The target is a MoaD/ThiS family protein from a Candidatus Bathyarchaeota archaeon.

Target sequence: MLRVKVVLFGHLREAVGCKELEIENLNITQVNDVIDFLKNKFPNFKEILGKLAPGEAIAILVNNKVALKNAELKNGDEVVLIPPISGG

Starting nanobody binder, numbered sequentially along the chain: QVQLVESGGGPVEAGGSLRLSCAASGRTSSIDSMAWFRQAPGKEREFLSVLLFKIRASSIADSVKGRFTMSRDPAKITVYLQMNGLKPEDTAVYYCAASSSEEVPSPSRVRYYSDWGQGTQVTVSS

In silico complex, binder last:
């Protein structure tokens, strides 16, 4: 059972309706799995990601270090998701 | 139709602990989440913690992180709020709330929750 903490900023926080979530899920192994989990459970989160302009991406930190969507996650990791800044 | 009954409130000295309980009854199979809020005199209801049962996720407010812990009884629809290191500013009416999957999820917002208990008073003296 992988347990990860997800911290949300900006309108991603508004879309999920809370500042952070702790998620326990056997099928989460990468940052992409967290993003897909959130898209499937939070319609407004899915909408925001679907409206990103070409070349726009959310910023990702894993344990306070910049990461890619395919970064592997370990039990207890913290994933921070930050929307694109300004002019998006 | 879900009925929520809070218990475990009361007076407590600063630094002390209390454990609140919220028992759900009625159509409990439809419950998707349960949460704790509190309301101090003259203030709006403040989100404290939520368990999202279906998706196995949880959240706790920064103001109480490290001092309060939410848990559930796996055998029945009962949630608990363990409150440690209580301070006078924790004095409030504490509410249990529940929501079904019919609502757009917004765990920290009062409007997300369709069912509420009557509340239990916690009074922390210095």
């Amino acid at each position: 059972m992988l347990r990860v903490k997800v911290v949300l900023f900006g309108h991603l926080r508004e879309a999920v309706g809370c500042k952070e979530l702790e998620i326990e899920n056997l099928n989460i192994t990468q940052v992409n799995d967290v993003i897909d989990f959130l898209k499937n459970k939070f319609p407004n989160f899915k909408e925001i990601l679907g409206k990103l302009a070409p070349g726009e991406a959310i910023a990702i930190l894993v344990n306070n270090k910049v990461a890619l969507k395919n970064a592997e996650l370990k039990n207890g990791d913290e994933v921070v998701l930050i929307p694109p800044i300004s002019g998006g | 139709q879900v009925q929520l009954v809070e218990s475990g409130g009361g007076p407590v000295e600063a630094g002390g602990s209390l454990r609140l309980s919220c028992a759900a009854s009625g159509r409990t199979s439809s419950i998707d989440s349960m949460a704790w809020f509190r309301q101090a005199p003259g203030k709006e209801r403040e989100f404290l913690s939520v368990l999202l049962f279906k998706i196995r996720a949880s959240s706790i407010a920064d103001s109480v992180k490290g001092r309060f812990t939410m848990s559930r009884d796996p055998a029945k629809i009962t949630v608990y709020l363990q409150m440690n290191g209580l301070k006078p500013e924790d004095t409030a009416v504490y509410y249990c709330a529940a929501s079904s999957s019919e609502e757009v999820p917004s765990p920290s917002r009062v409007r997300y929750y369709s069912d509420w208990g009557q509340g239990t008073q916690v009074t922390v003296s210095s």

Every structure and binding change described here is a computational prediction rather than an experimental observation.

## Mutant 1: S58L

Problem: The binder's Ser58, in CDR2, shares a backbone hydrogen bond with target Glu22. Determine whether S58L retains, exceeds or falls short of the starting design's predicted binding.

Solution: It falls far short, and no reliable bound structure emerges. A backbone bond needs no particular side chain, so the contact alone does not explain this. Serine's small, polar side chain may suit the spot.

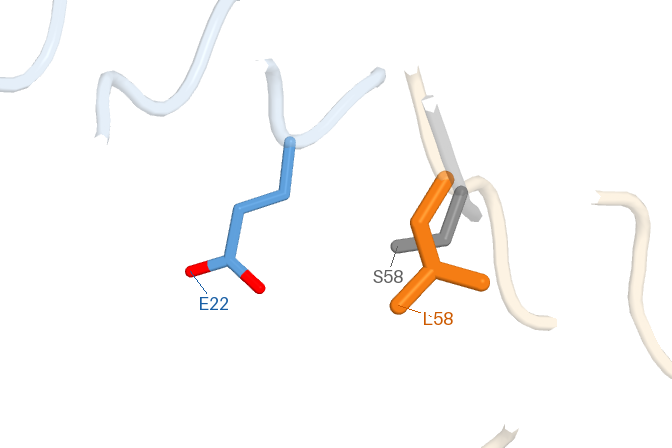
S58L beside target Glu22, with the old side chain gray, the new one orange and target residues blue. Throughout, dashed lines are the polar contacts of just the one model drawn; the text goes by what most predictions agree on, which may be fewer bonds.

## Mutant 2: S108T

Problem: The binder's Ser108, in CDR3, hydrogen-bonds to the backbone of target Gly17 through both its own backbone and its hydroxyl. Is any binding benefit predicted from S108T?

Solution: None. It is a major liability, leaving the binder's placement uncertain. Threonine keeps the hydroxyl, so its extra methyl group may crowd this close approach.

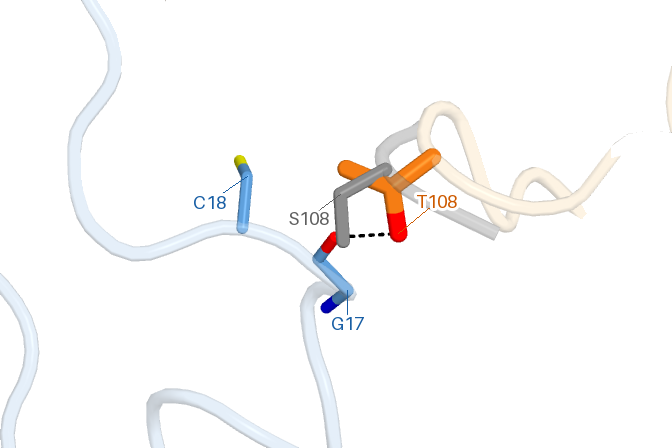
S108T with target Gly17 and Cys18.

## Mutant 3: S108R

Problem: S108R replaces the same serine, bonded to target Gly17, with a long, positive side chain. Which direction does predicted binding move?

Solution: Steeply downward, with no dependable model of the complex. Arginine can donate hydrogen bonds, but probably not at serine's short reach.

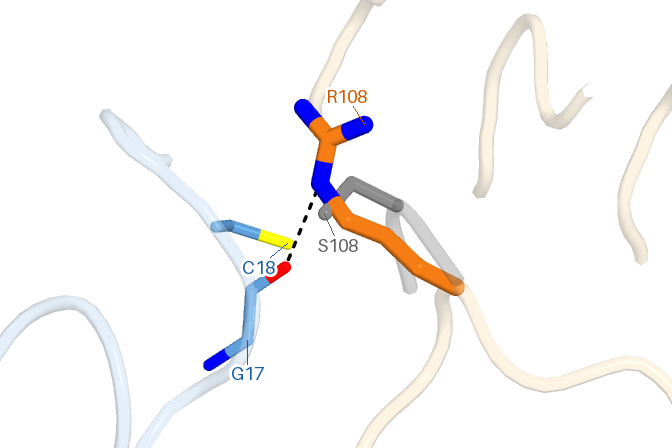
S108R with target Gly17 and Cys18.

## Mutant 4: L52P

Problem: The binder's Leu52, in CDR2, only grazes target Leu21. Characterise the predicted effect of L52P on binding.

Solution: Strongly unfavourable, and the binder finds no settled position. So light a contact hardly explains this. Proline restricts the backbone and lacks an amide hydrogen, so it may distort CDR2.

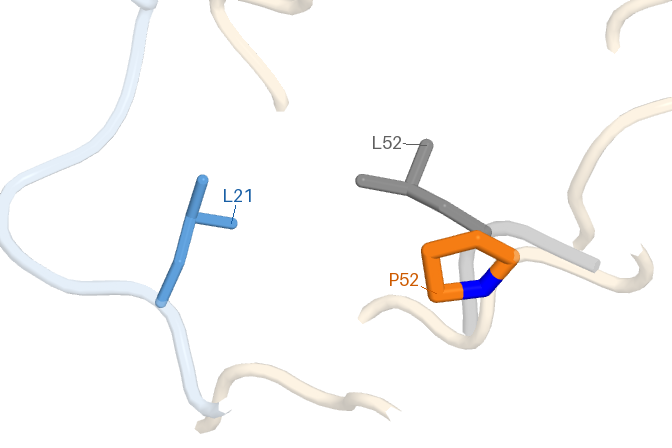
L52P overlaid on the earlier design's pose, with target Leu21.

## Mutant 5: L52T, S59A, S106N

Problem: The binder's Leu52 grazes target Leu21, and its Ser106 brushes target Val16 and Gly17. Its Ser59 rests on target Cys18 and hydrogen-bonds to the Glu20 backbone. Do L52T, S59A and S106N together disrupt the modelled association?

Solution: Yes, severely, and no trustworthy complex results. Alanine lacks the hydroxyl for the bond to target Glu20, but any of the three substitutions could be responsible.

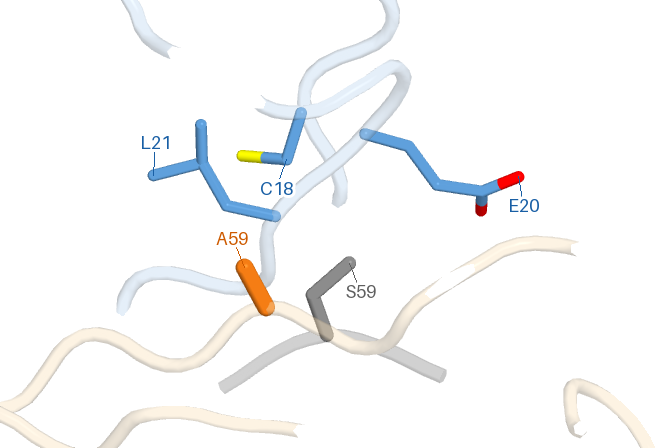
S59A with target Cys18, Glu20 and Leu21.

## Mutant 6: P105Y, S108I, R109G

Problem: In CDR3, Pro105 lies against target Phe42, Ser108 bonds to target Gly17, and Arg109 skims target Glu14. Determine how P105Y, S108I and R109G together compare with the starting design.

Solution: Predicted binding falls far short, with no convincing placement. Losing the binder's Ser108 may be enough, judging by mutants 2 and 3, so the other substitutions cannot be assessed.

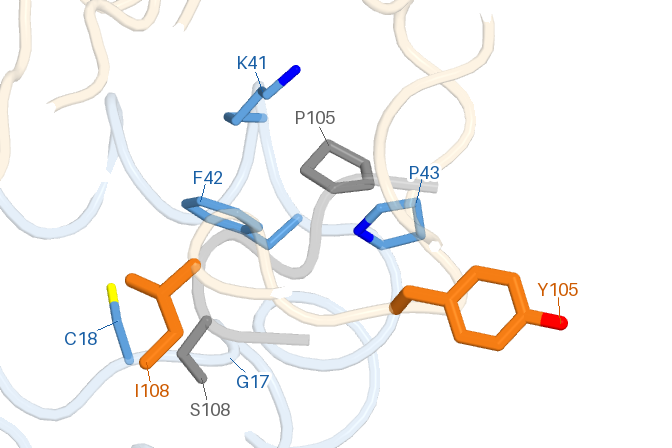
S108I and P105Y with target Gly17, Cys18, Lys41, Phe42 and Pro43.

## Mutant 7: S106D

Problem: The binder's Ser106 makes only light contact with target Val16 and Gly17. Is any binding benefit expected from S106D?

Solution: None. It is a serious liability, and the bound arrangement is unresolved. The faint contacts offer little explanation, though a larger side chain might disturb the shape of CDR3.

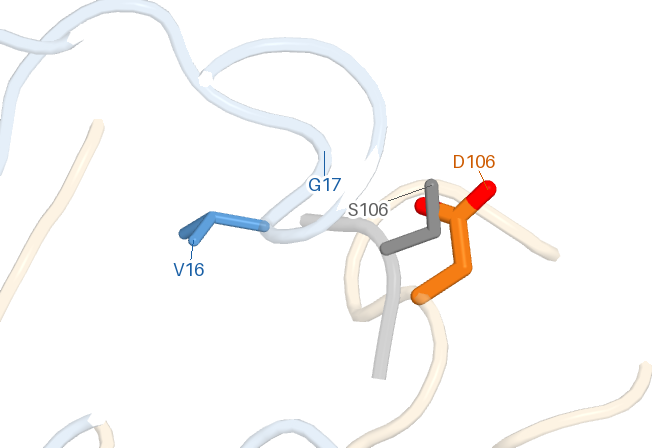
S106D with target Val16 and Gly17.

## Mutant 8: K54D, S101N, V104I

Problem: The binder's Lys54, in CDR2, and its Ser101 and Val104, in CDR3, have no lasting target contacts. Which direction does predicted binding move with K54D, S101N and V104I?

Solution: Upward. All three substitutions are carried forward as the best design so far.

The binder's Asp54 lies against target Lys41 and forms a salt bridge with it, while Asn101 brushes the same lysine. Its Ile104 shares a backbone hydrogen bond with target Lys41 and packs against Phe42. Elsewhere, binder Leu52 gains contact with target Lys41 and binder Pro105 with target Pro43, while binder Arg56 loses its salt bridge to target Glu24. Fuller coverage of this helix end probably helps, but no single substitution can take the credit.

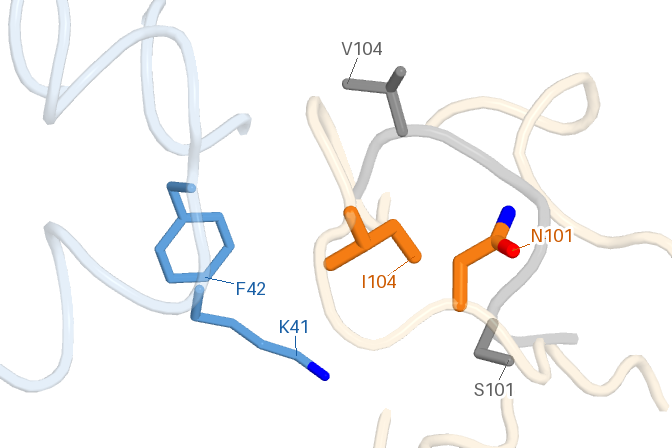
V104I and S101N with target Lys41 and Phe42.

## Mutant 9: I55V

Problem: The binder's Ile55, in CDR2, sits against target Phe37 and Lys41. Characterise the predicted effect of I55V, which removes one carbon.

Solution: Highly unfavourable compared with mutant 8, and no credible complex forms in the model. Isoleucine's shape may be needed to fill the space beside the aromatic ring and the lysine's hydrocarbon stem.

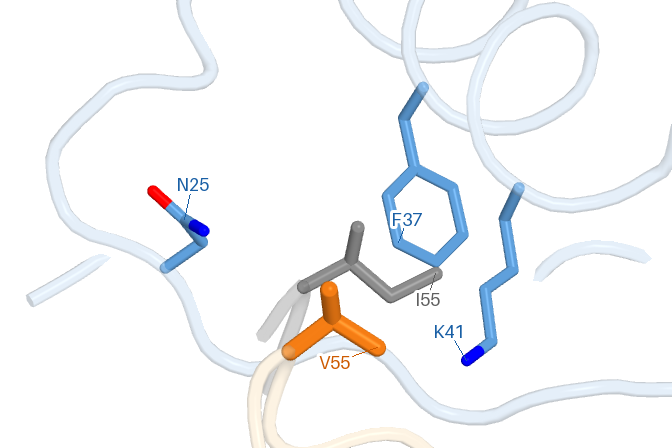
I55V with target Asn25, Phe37 and Lys41.

## Mutant 10: I55L

Problem: I55L keeps the size of the side chain that meets target Phe37 and Lys41 but moves its branch. Does it disrupt the predicted association?

Solution: Yes, badly, and the binder's position becomes uncertain. Taken with the valine result, this suggests that the site needs both isoleucine's length and its branching. Hydrophobicity alone seems insufficient.

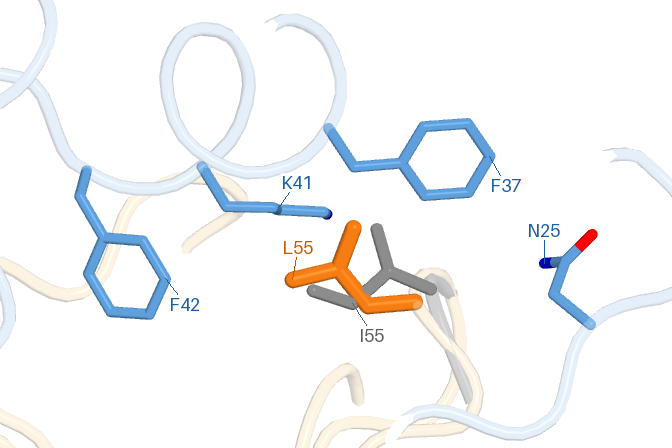
I55L with target Asn25, Phe37, Lys41 and Phe42.

## Mutant 11: D32G, P105F, S108P

Problem: The binder's Asp32, in CDR1, grazes target Lys41. Its Pro105 rests on target Pro43, and its Ser108 bonds to the backbone of target Gly17. Determine how D32G, P105F and S108P together compare with the best design so far.

Solution: Predicted binding falls far short, without a reliable bound structure. Proline cannot supply the serine's hydrogen bond, which fits the earlier losses at position 108, although the other substitutions may contribute.

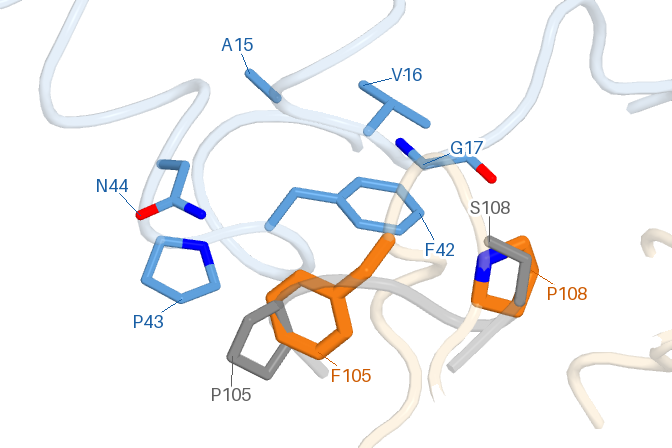
P105F and S108P overlaid on the earlier design's pose, with target Ala15 to Gly17 and Phe42 to Asn44.

## Mutant 12: A57G, S58G, P105S

Problem: The binder's Ala57 packs against target Ile23, its Ser58 pairs with the backbone of target Glu22, and its Pro105 meets target Pro43. Is any binding benefit predicted from A57G, S58G and P105S?

Solution: None. The combination is a large liability and yields no settled complex. Two adjacent glycines and a lost proline may leave both loops too flexible.

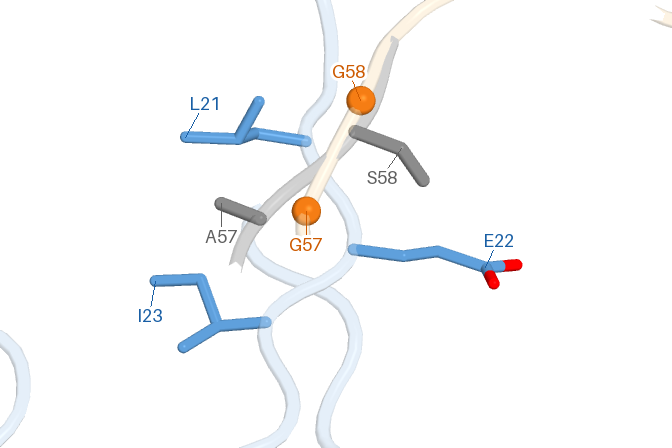
S58G and A57G with target Leu21, Glu22 and Ile23.

## Mutant 13: S58G

Problem: S58G now comes alone, removing the side chain from the binder residue paired with target Glu22. Which direction does predicted binding move?

Solution: Downward, though less steeply than in mutant 12, so the other substitutions there probably added to the loss. Gly58 keeps the backbone hydrogen bond to target Glu22. Serine may therefore help by steadying this stretch of CDR2.

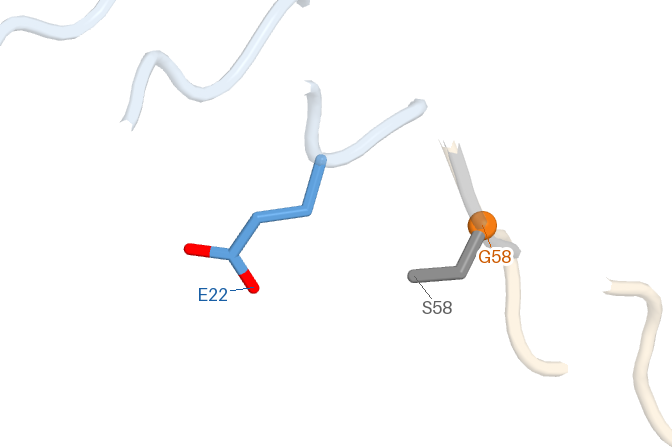
S58G with target Glu22.

## Mutant 14: I55V, S58T, E102R

Problem: The binder's Ile55 contacts target Phe37 and Lys41, and its Ser58 pairs with target Glu22. In CDR3, the backbone of Glu102 hydrogen-bonds to target Lys41. Characterise the predicted effect of I55V, S58T and E102R together.

Solution: Very unfavourable, with no dependable placement. I55V caused a similar loss alone, so this mutant says little about the other two substitutions.

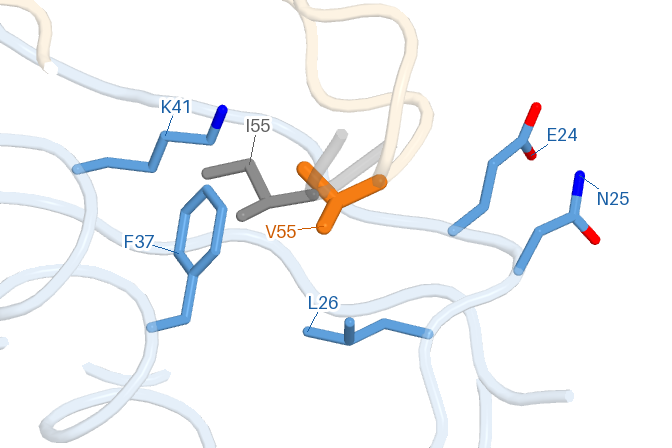
I55V with target Glu24, Asn25, Leu26, Phe37 and Lys41.

## Mutant 15: P107V

Problem: In the best design so far, CDR3's Pro107 lies against target Phe42. Does P107V disrupt the modelled association?

Solution: No, association is promoted, and P107V joins the best design so far. Val107 keeps the contact with target Phe42, packs against Gly17 and Cys18, and forms a backbone hydrogen bond with Val16. Unlike proline, valine has an amide hydrogen to donate. That, along with a compact nonpolar side chain, likely explains the gain.

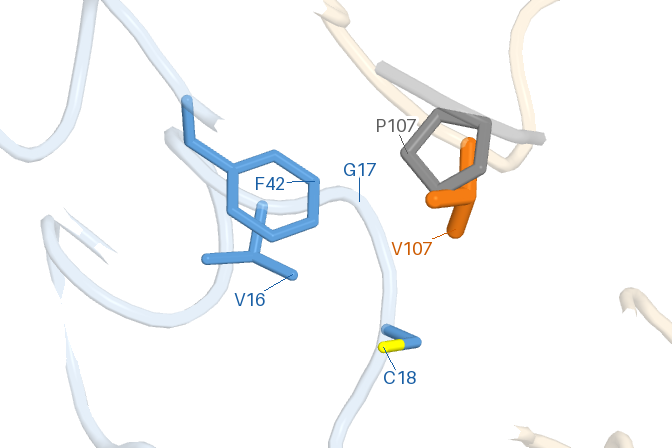
P107V with target Val16, Gly17, Cys18 and Phe42.

## Mutant 16: A57F, S58Y, I104L

Problem: The binder's Ala57 touches target Ile23, and its Ser58 pairs with target Glu22. Its Ile104 bonds to the backbone of target Lys41 and packs against Lys41 and Phe42. Determine how A57F, S58Y and I104L together compare with mutant 15.

Solution: Predicted binding falls far short. The binder's Phe57 now reaches target Leu21, Phe37 and Phe42, and its Tyr58 keeps the backbone bond while leaning on target Glu22. Binder Arg56 and Ser59 also gain packing, against target Glu24 and Leu21 respectively.

However, Leu104 loses the backbone bond and only brushes target Lys41 and Phe42. Binder Leu52 loses contact with target Phe42, Asp54 its packing against target Lys41, and Ile55 its backbone bond to target Asn25. The aromatic rings may wedge the binder away from the helix, though I104L could also be responsible.

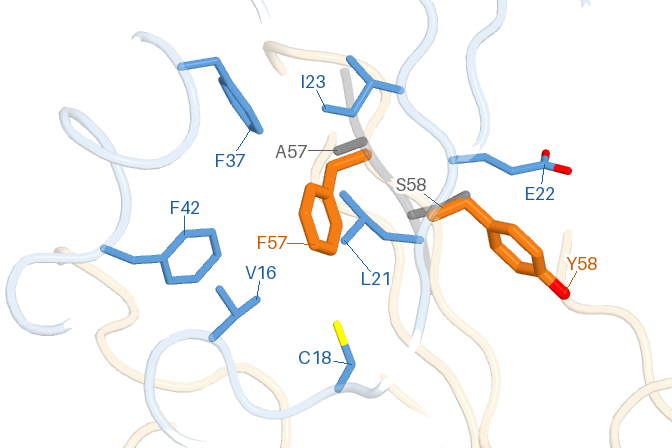
A57F and S58Y with target Val16, Cys18, Leu21, Glu22, Ile23, Phe37 and Phe42.

## Mutant 17: D54R

Problem: The binder's Asp54 lies against target Lys41 and forms a salt bridge with it. Is any binding benefit predicted from reversing the charge with D54R?

Solution: Yes, a predicted benefit, and the substitution is kept. Arg54 merely grazes target Asn25, while the binder's Asp32 now forms a salt bridge with target Lys41. The lysine thus changes partners, perhaps to a better-placed one. The bridge from position 54 appears dispensable.

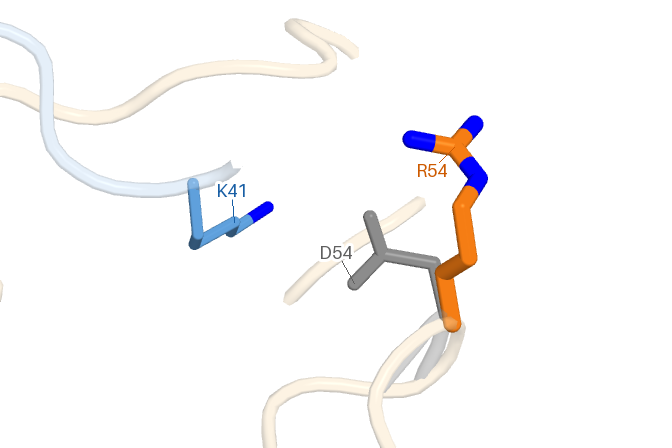
D54R with target Lys41.

## The final design

Mutant 17 is the best overall, carrying K54R, S101N, V104I and P107V relative to the start. It is predicted to bind far better than the starting design, with a confidently modelled interface.

Final sequence: QVQLVESGGGPVEAGGSLRLSCAASGRTSSIDSMAWFRQAPGKEREFLSVLLFRIRASSIADSVKGRFTMSRDPAKITVYLQMNGLKPEDTAVYYCAASSNEEIPSVSRVRYYSDWGQGTQVTVSS

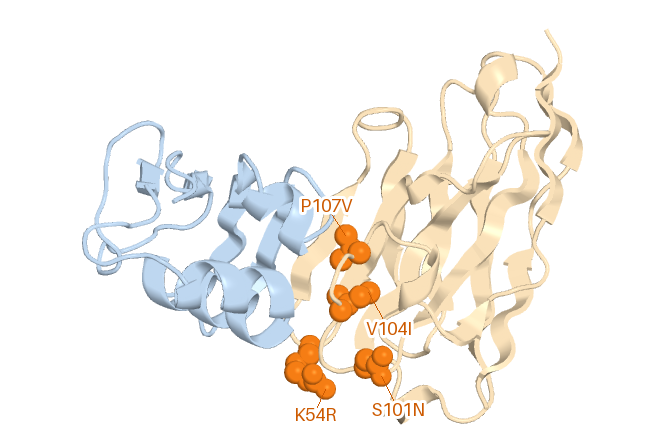
The whole final complex, with the target pale blue, the binder pale orange and side chains that differ from the start as orange spheres.

## What this target wants

Along the target's strand from Glu20 to Glu24, the predictions favour backbone pairing through binder Arg56 and Ser58, with small side chains at 57 to 59. Serine fares best among the residues tried at 58. The framework's Asp62 and Lys65 add salt bridges to target Lys19 and Glu20, although neither was varied.

Around target Phe37, Lys41, Phe42 and Pro43, they favour closely fitted nonpolar side chains: the binder's Leu52, Ile55, Ile104 and Pro105. Target Lys41 also takes backbone bonds from CDR3 and an acidic partner, which Asp32 supplies when position 54 is arginine. At target Val16 to Cys18, they favour valine at binder position 107 and serine at 108, both bonding to the target's backbone.

The predictions argue against even conservative replacements of the binder's Ile55 or Ser108, and against proline at 52, aspartate at 106, and leucine or glycine at 58. They also caution against adding bulk in CDR2 at the expense of contacts around target Lys41.